The target is a cyclophilin-like domain-containing protein from Pseudoalteromonas.

Target sequence: MHISLTIGETALTGTLLDTPAARDFYAQLPLQVSLSDFAQAEKIADLPKELSLSEAAAGCAGEPGDIAYYAPWGNLAIFYRHTAYAIGLVKLGALTGDLSALLAADGDTMCIRAQ

Starting minibinder: SFSPEEKKKAEKKFKDLVKEVKEKMKGKLSKEVRNEIRFLMREMYELLMVPLPKDIESKELVKEFKKLVKEAKEAIKEAEQQ

Predicted complex (target, then binder):
């Protein structure tokens, strides 16, 4: 499953896994979400609906480029640095291409669309 | 680890606090305060879910969890005054 992400004039693309959580996320698109930076490692945004955790591992680490869901809070997380293993973190997919575009993006609103 | 009853109570308190914080964070909080609160909430969840050394008693776990809840509520109050 392919997605597009836009922040202001910056456009990014990503690829989602074929998992229950990723399918639930894809089914909610299009979304407009408010971004903020967290822990100097991730861009986060609250999601309007919970994702299914069926078949999900208990947790994972965050790696640069990962698109993930932190289930205890219900937020999307897009990583630009490595983070330690966290219980409740579920990978959804990854950005394709250059992470620097994410960091250079100007704006607090991200639009996410199915491709 | 928490006893089953302690875990159930702590999980409910955690979920209630997540709801409260999300309502307060609807555009009202600085980036620094949001980071502090989210970090505290993540620590609370780890305390609930990660197996702890067997020599730690459940009373100590409950005390540490209550301390984290208090710190999160104080951060929320400070944010409301901005």
């Amino acid at each position: 499953m392919h997605i597009s992400l836009t922040i202001g004039e910056t456009a990014l693309t990503g690829t989602l896994l074929d998992t229950p959580a990723a399918r639930d996320f894809y089914a909610q698109l299009p979304l407009q979400v408010s971004l903020s930076d967290f822990a100097q490692a991730e861009k986060i945004a609250d999601l309007p609906k919970e994702l299914s955790l069926s078949e999900a591992a208990a947790g994972c680490a965050g790696e640069p480029g990962d698109i993930a869901y932190y289930a205890p809070w219900g937020n999307l997380a897009i990583f630009y640095r490595h983070t330690a293993y966290a219980i409740g973190l579920v990978k959804l997919g990854a950005l394709t291409g250059d992470l620097s575009a994410l960091l250079a993006a100007d704006g607090d609103t991200m639009c996410i669309r199915a491709q | 680890s928490f006893s089953p009853e302690e875990k159930k109570k702590a999980e409910k308190k955690f979920k209630d606090l997540v709801k409260e914080v999300k309502e307060k964070m609807k555009g009202k909080l600085s980036k620094e305060v949001r980071n502090e609160i989210r970090f505290l909430m993540r620590e609370m969840y780890e305390l609930l879910m990660v197996p702890l050394p067997k020599d730690i008693e459940s009373k100590e776990l409950v005390k540490e969890f209550k301390k984290l809840v208090k710190e999160a509520k104080e951060a929320i109050k400070e944010a409301e005054q901005q």

All structures and binding effects described here were predicted by computation, not measured.

The first mutant, F39→M, changed a phenylalanine on the binder's helix 2 that only grazed target F38. It was a far better predicted binder and became the running best. The methionine packed against target F38, probably because a flexible chain fitted where a rigid ring could not. Contacts also moved between helices: binder F14, V18 and V21 on helix 1 let go, while on helix 3, F65 met target P72, and V69 and A72 met target W73.

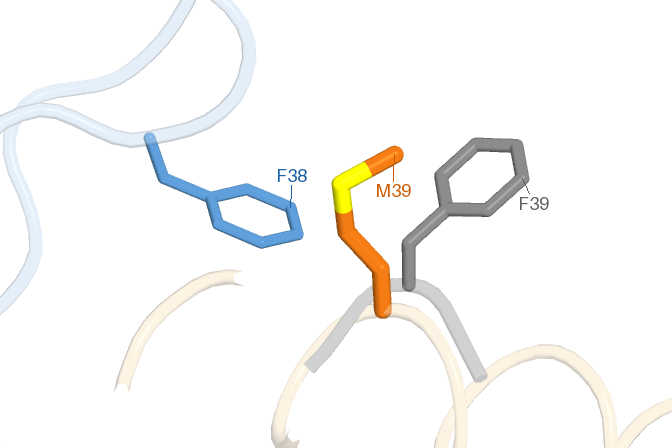
F39→M beside target F38, with the old side chain gray, the new one orange and the target blue. Throughout, dashed lines are the polar contacts of just the one model drawn; a bond that most other predictions lack is treated as absent in the text.

Next came R38→Y + R42→N + Y45→V + K73→Q. Binder R38 had lain against target F38, I44 and W73 and formed a salt bridge with D46, while binder R42 lay against target F38 and Y70 and paired with E42. Binder Y45 had covered target P72 and I87, and binder K73 had rested on target W73, hydrogen-bonding to its backbone. The mutant ranked far worse. It had no reliable modelled pose; losing both salt bridges was a plausible cause, though no mutation could be blamed alone.

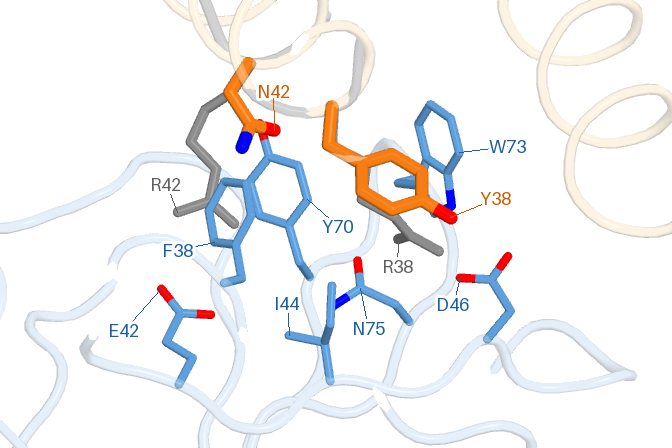
R38→Y and R42→N laid onto the earlier pose, near target F38, E42, D46 and W73.

K7→I replaced a helix 1 lysine with no lasting target contact. Predicted binding was essentially unchanged, and the mutation was not kept. The isoleucine did not engage the target either.

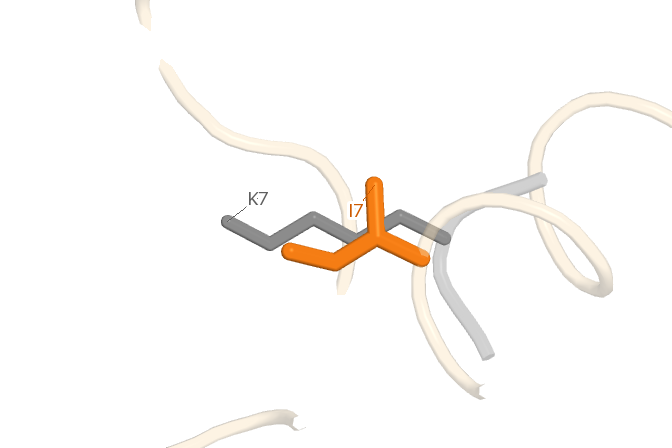
K7→I, with no target residue near enough to draw.

In K8→E + M41→V + L47→K + K59→E, only M41 had been in steady contact, against target W73. This mutant ranked better, and all four mutations joined M39 in the running best. The valine still touched W73, and binder V50 took over from M49 on target I87, while binder F65 left target P72. A compact valine may have suited the space beside the indole, but the three charge changes could also have contributed.

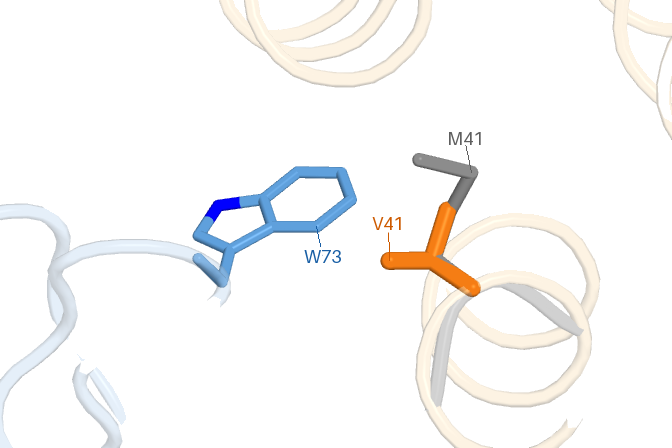
M41→V beside target W73.

K31→H + R38→K + V41→A + Y45→G altered the binder's salt bridges from K31 to target D108 and from R38 to target D46, along with the packing of V41 on target W73 and Y45 on target P72 and I87. The combination was predicted to impair binding severely. It could not be placed on the target with confidence. Alanine and glycine offer little nonpolar surface, and glycine tends to loosen a helix, so several losses probably added up.

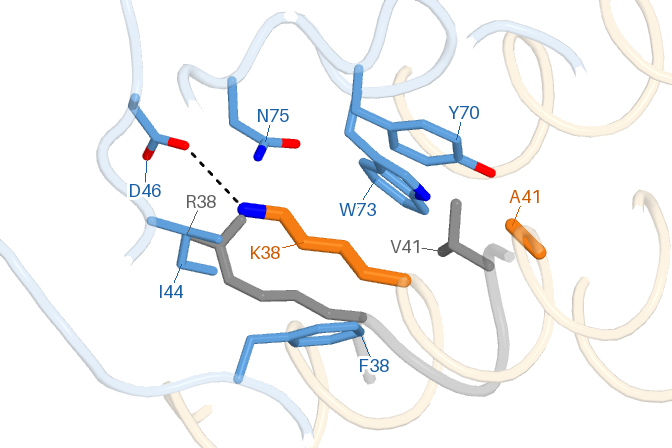
R38→K and V41→A near target F38, I44, D46 and W73.

I76→M exchanged a helix 3 isoleucine that leaned on target W73. The result was a far poorer predicted binder. Methionine made no steady contact, suggesting that the branched shape of isoleucine mattered here beyond simple hydrophobicity.

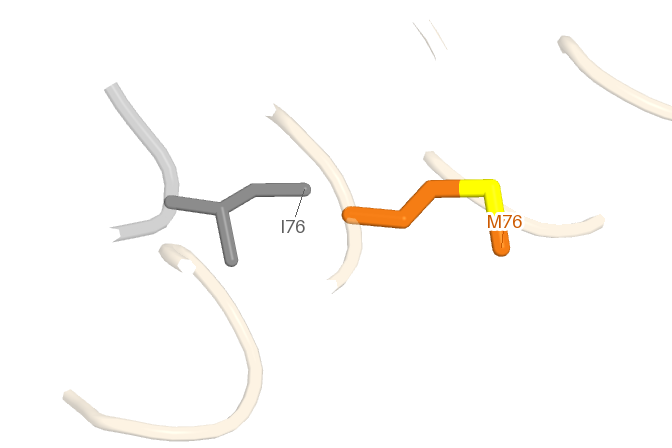
I76→M with the old binder laid onto the new pose and no target residue near enough to draw.

V41→F + V50→M + V69→Y + E80→S enlarged binder V41 and V69, both on target W73, and V50, a loop residue on target I87; binder E80 had only brushed target S34. It ranked far worse. F41 and M50 kept their partners, but Y69 and S80 had none. Binder A72 left W73 and K73 lost its hydrogen bond there, although binder K31 gained one to the backbone of target L35. The added rings may have crowded helix 3 away from the tryptophan.

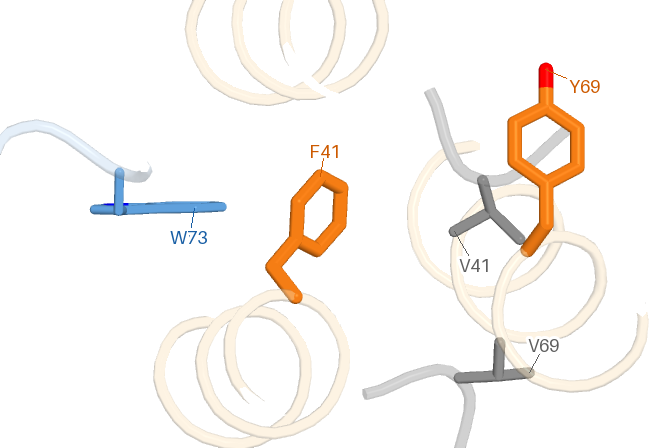
V69→Y and V41→F around target W73, with the old binder laid onto the new pose.

Y45→M replaced the binder ring that spanned target P72 and I87. This mutant was predicted to bind much more weakly. Methionine held P72 but not I87, so a broad, flat side chain seemed necessary to cover both loop residues.

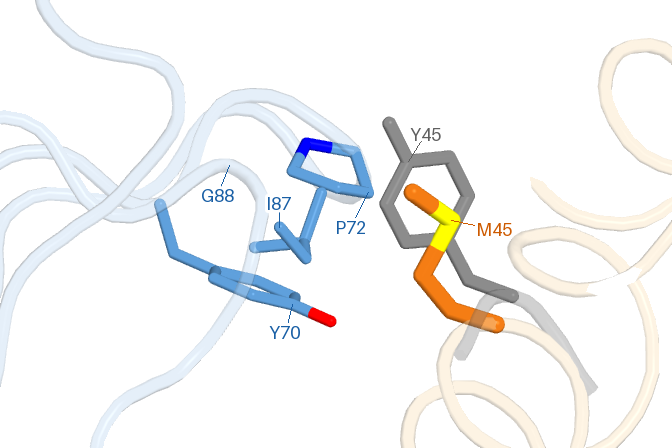
Y45→M near target Y70, P72, I87 and G88.

I37→K + R38→K + K73→L + E80→S changed three binder residues touching target W73, including the arginine paired with target D46, and the glutamate at the edge of target S34. It was a much poorer predicted binder. No dependable pose emerged. Lysine at 37 would put a charge where nonpolar packing had been, and a leucine side chain at 73 cannot hydrogen-bond, though the separate costs were unknown.

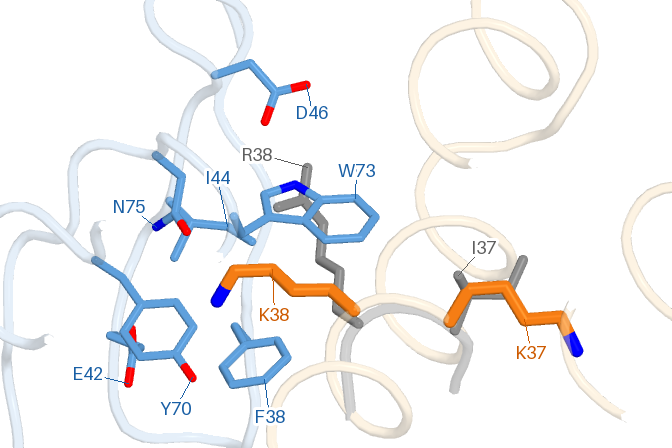
R38→K and I37→K near target F38, I44, D46 and W73.

Y45→F removed just the hydroxyl from the binder tyrosine on target P72 and I87. It ranked about the same, and the running best kept tyrosine. Phenylalanine preserved both contacts. Set beside the methionine result, this suggested that the ring did the work and the hydroxyl was dispensable.

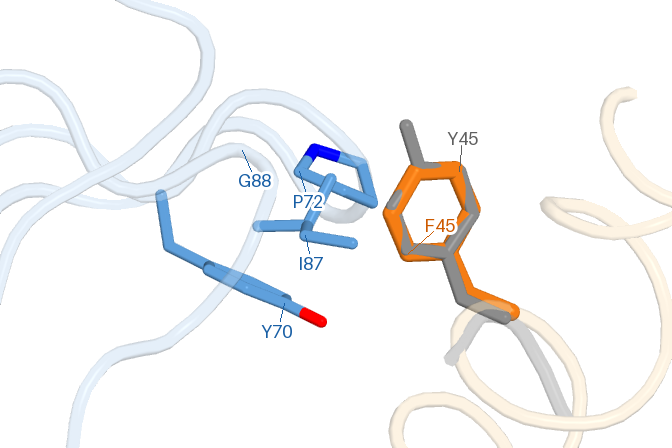
Y45→F near target Y70, P72, I87 and G88.

R38→L + V41→M + R42→Y + I76→Y replaced the binder arginines paired with target D46 and E42, and two aliphatic residues on target W73. Together they were predicted to impair binding greatly. The mutant's placement was uncertain. Methionine at 41 had been tolerated earlier, so suspicion fell more on the missing charges and the bulky tyrosine at 76.

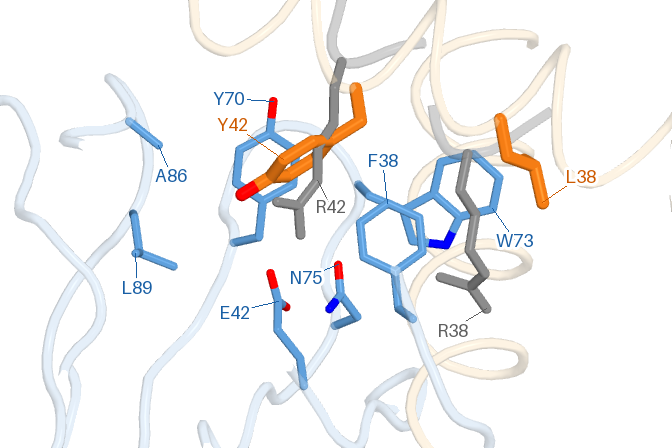
R38→L and R42→Y laid onto the earlier pose, near target F38, E42, Y70 and W73.

N35→F changed an asparagine that touched target F38 and hydrogen-bonded to the backbone of target D37. The mutant ranked about level with the running best and was not carried forward. The ring lay on target F38 and A39, and binder E46 reached target I87, so added packing may have offset the lost hydrogen bond.

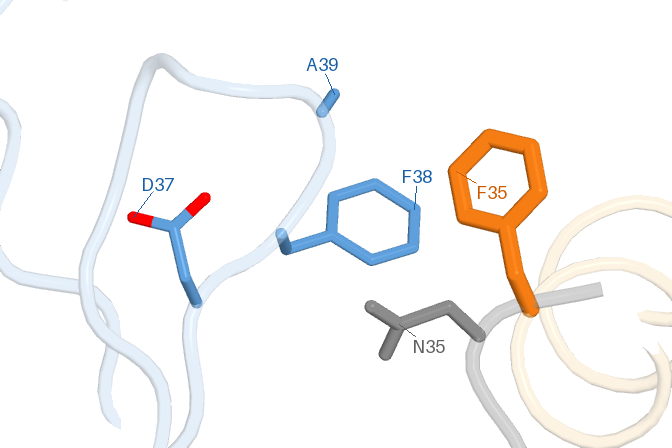
N35→F beside target D37, F38 and A39.

R42→F swapped out the arginine that lay on target F38 and Y70 and paired with target E42. It was predicted to bind more weakly. Phenylalanine kept both aromatic partners and added target W73, and binder E46 hydrogen-bonded to target Y70. However, the salt bridge was gone, binder I37 left W73, and binder R38 left target F38. The new contacts apparently did not repay those losses.

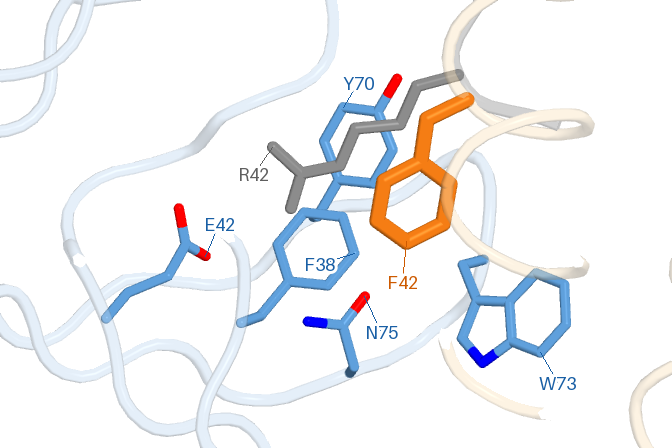
R42→F among target F38, E42, Y70 and W73.

K73→H replaced the binder lysine that ran along target W73 and bonded to its backbone. This mutant ranked far worse. Histidine still touched W73 but now packed against and hydrogen-bonded to target D46. Binder E46 gained a hydrogen bond to target Y70, while binder E80 came close to the like charge of target D46. That repulsion and the lost backbone bond were the likely costs.

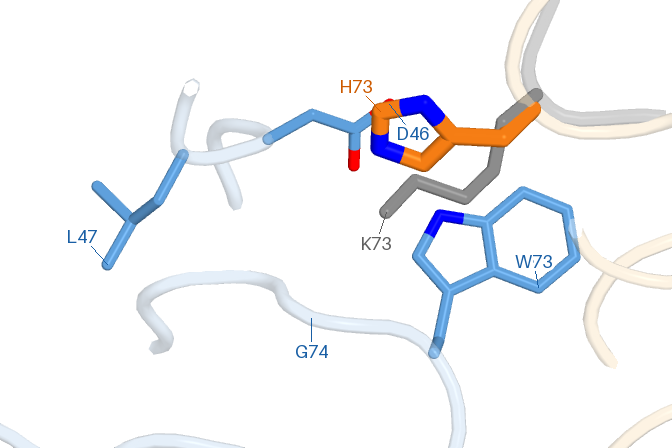
K73→H near target D46, L47, W73 and G74.

In I37→V + R38→M + V50→N + E80→D, the old residues had touched, respectively, target W73; target F38, I44, W73 and D46; target I87; and, faintly, target S34. The mutant was a far poorer predicted binder. M38 retained the arginine's packing without its salt bridge, N50 stayed on I87, and V37 and D80 made no steady contact. Binder E46 gained a bond to the backbone of target I87, and binder F65 returned to target P72. Losing the charge pair and the contact at 37 probably outweighed these gains, though neither loss was isolated.

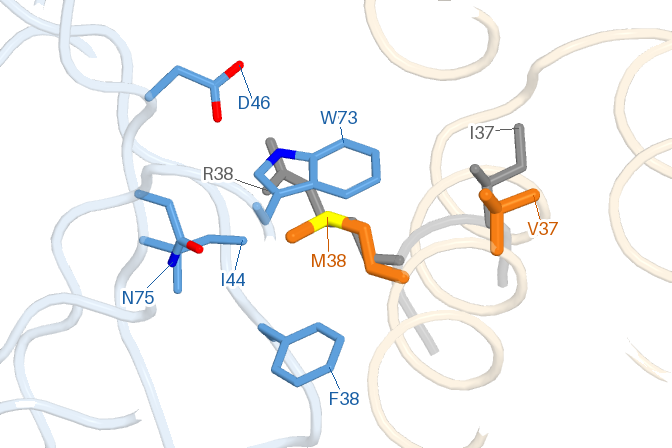
R38→M and I37→V near target F38, I44, D46 and W73.

V41→A trimmed the binder valine resting on target W73. It was predicted to bind far more weakly. Alanine still touched the tryptophan, but the pose shifted: binder V18 and K22 on helix 1 engaged W73, V69 and A72 on helix 3 withdrew, and V50 left target I87. Position 41 seemed to need enough bulk, as valine or methionine supplied, to hold the tryptophan against helix 3.

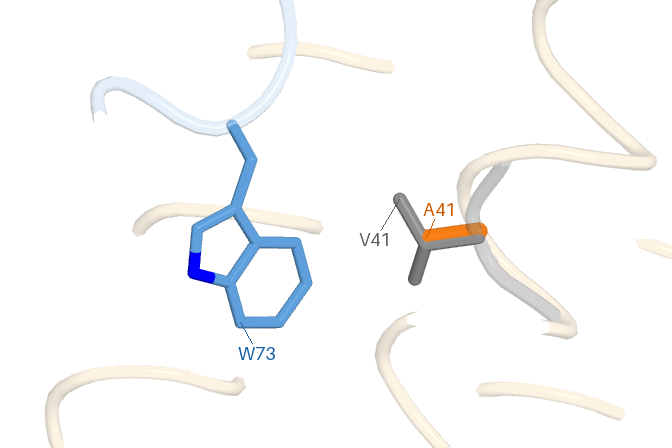
V41→A beside target W73.

The best design overall came from the fourth mutant and carried K8→E + F39→M + M41→V + L47→K + K59→E. It ranked far better than the start, and its interface was predicted with confidence.

Final sequence: SFSPEEKEKAEKKFKDLVKEVKEKMKGKLSKEVRNEIRMLVREMYEKLMVPLPKDIESEELVKEFKKLVKEAKEAIKEAEQQ

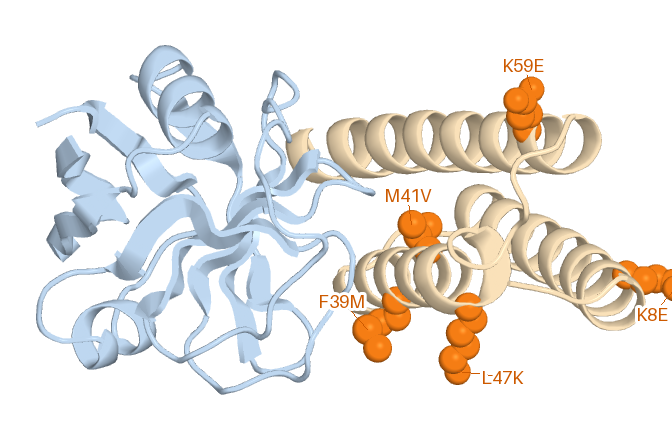
The final complex, with the target pale blue, the binder pale orange and side chains that differ from the start as orange spheres.

The predictions favored a binder that enclosed target W73 between helices 2 and 3, using the aliphatic I37, V41, V69, A72 and I76, with K73 bonding to the tryptophan's backbone. Along helix 2 they favored arginines at 38 and 42, able to lie on the target's aromatic surface while pairing with its D46 and E42, although only R42 was changed alone. They also favored methionine over phenylalanine at binder 39, against target F38, and tyrosine or phenylalanine at binder 45, across target P72 and I87. Binder K31 on target D108 and binder V50 on target I87 rounded out the interface, while position 35 accepted asparagine or phenylalanine. The changes to avoid were alanine at 41, phenylalanine at 42, methionine at 45 or 76, and histidine at 73. Less certainly, since the evidence came from combinations, the predictions also argued against replacing R38 or crowding target W73 with large rings.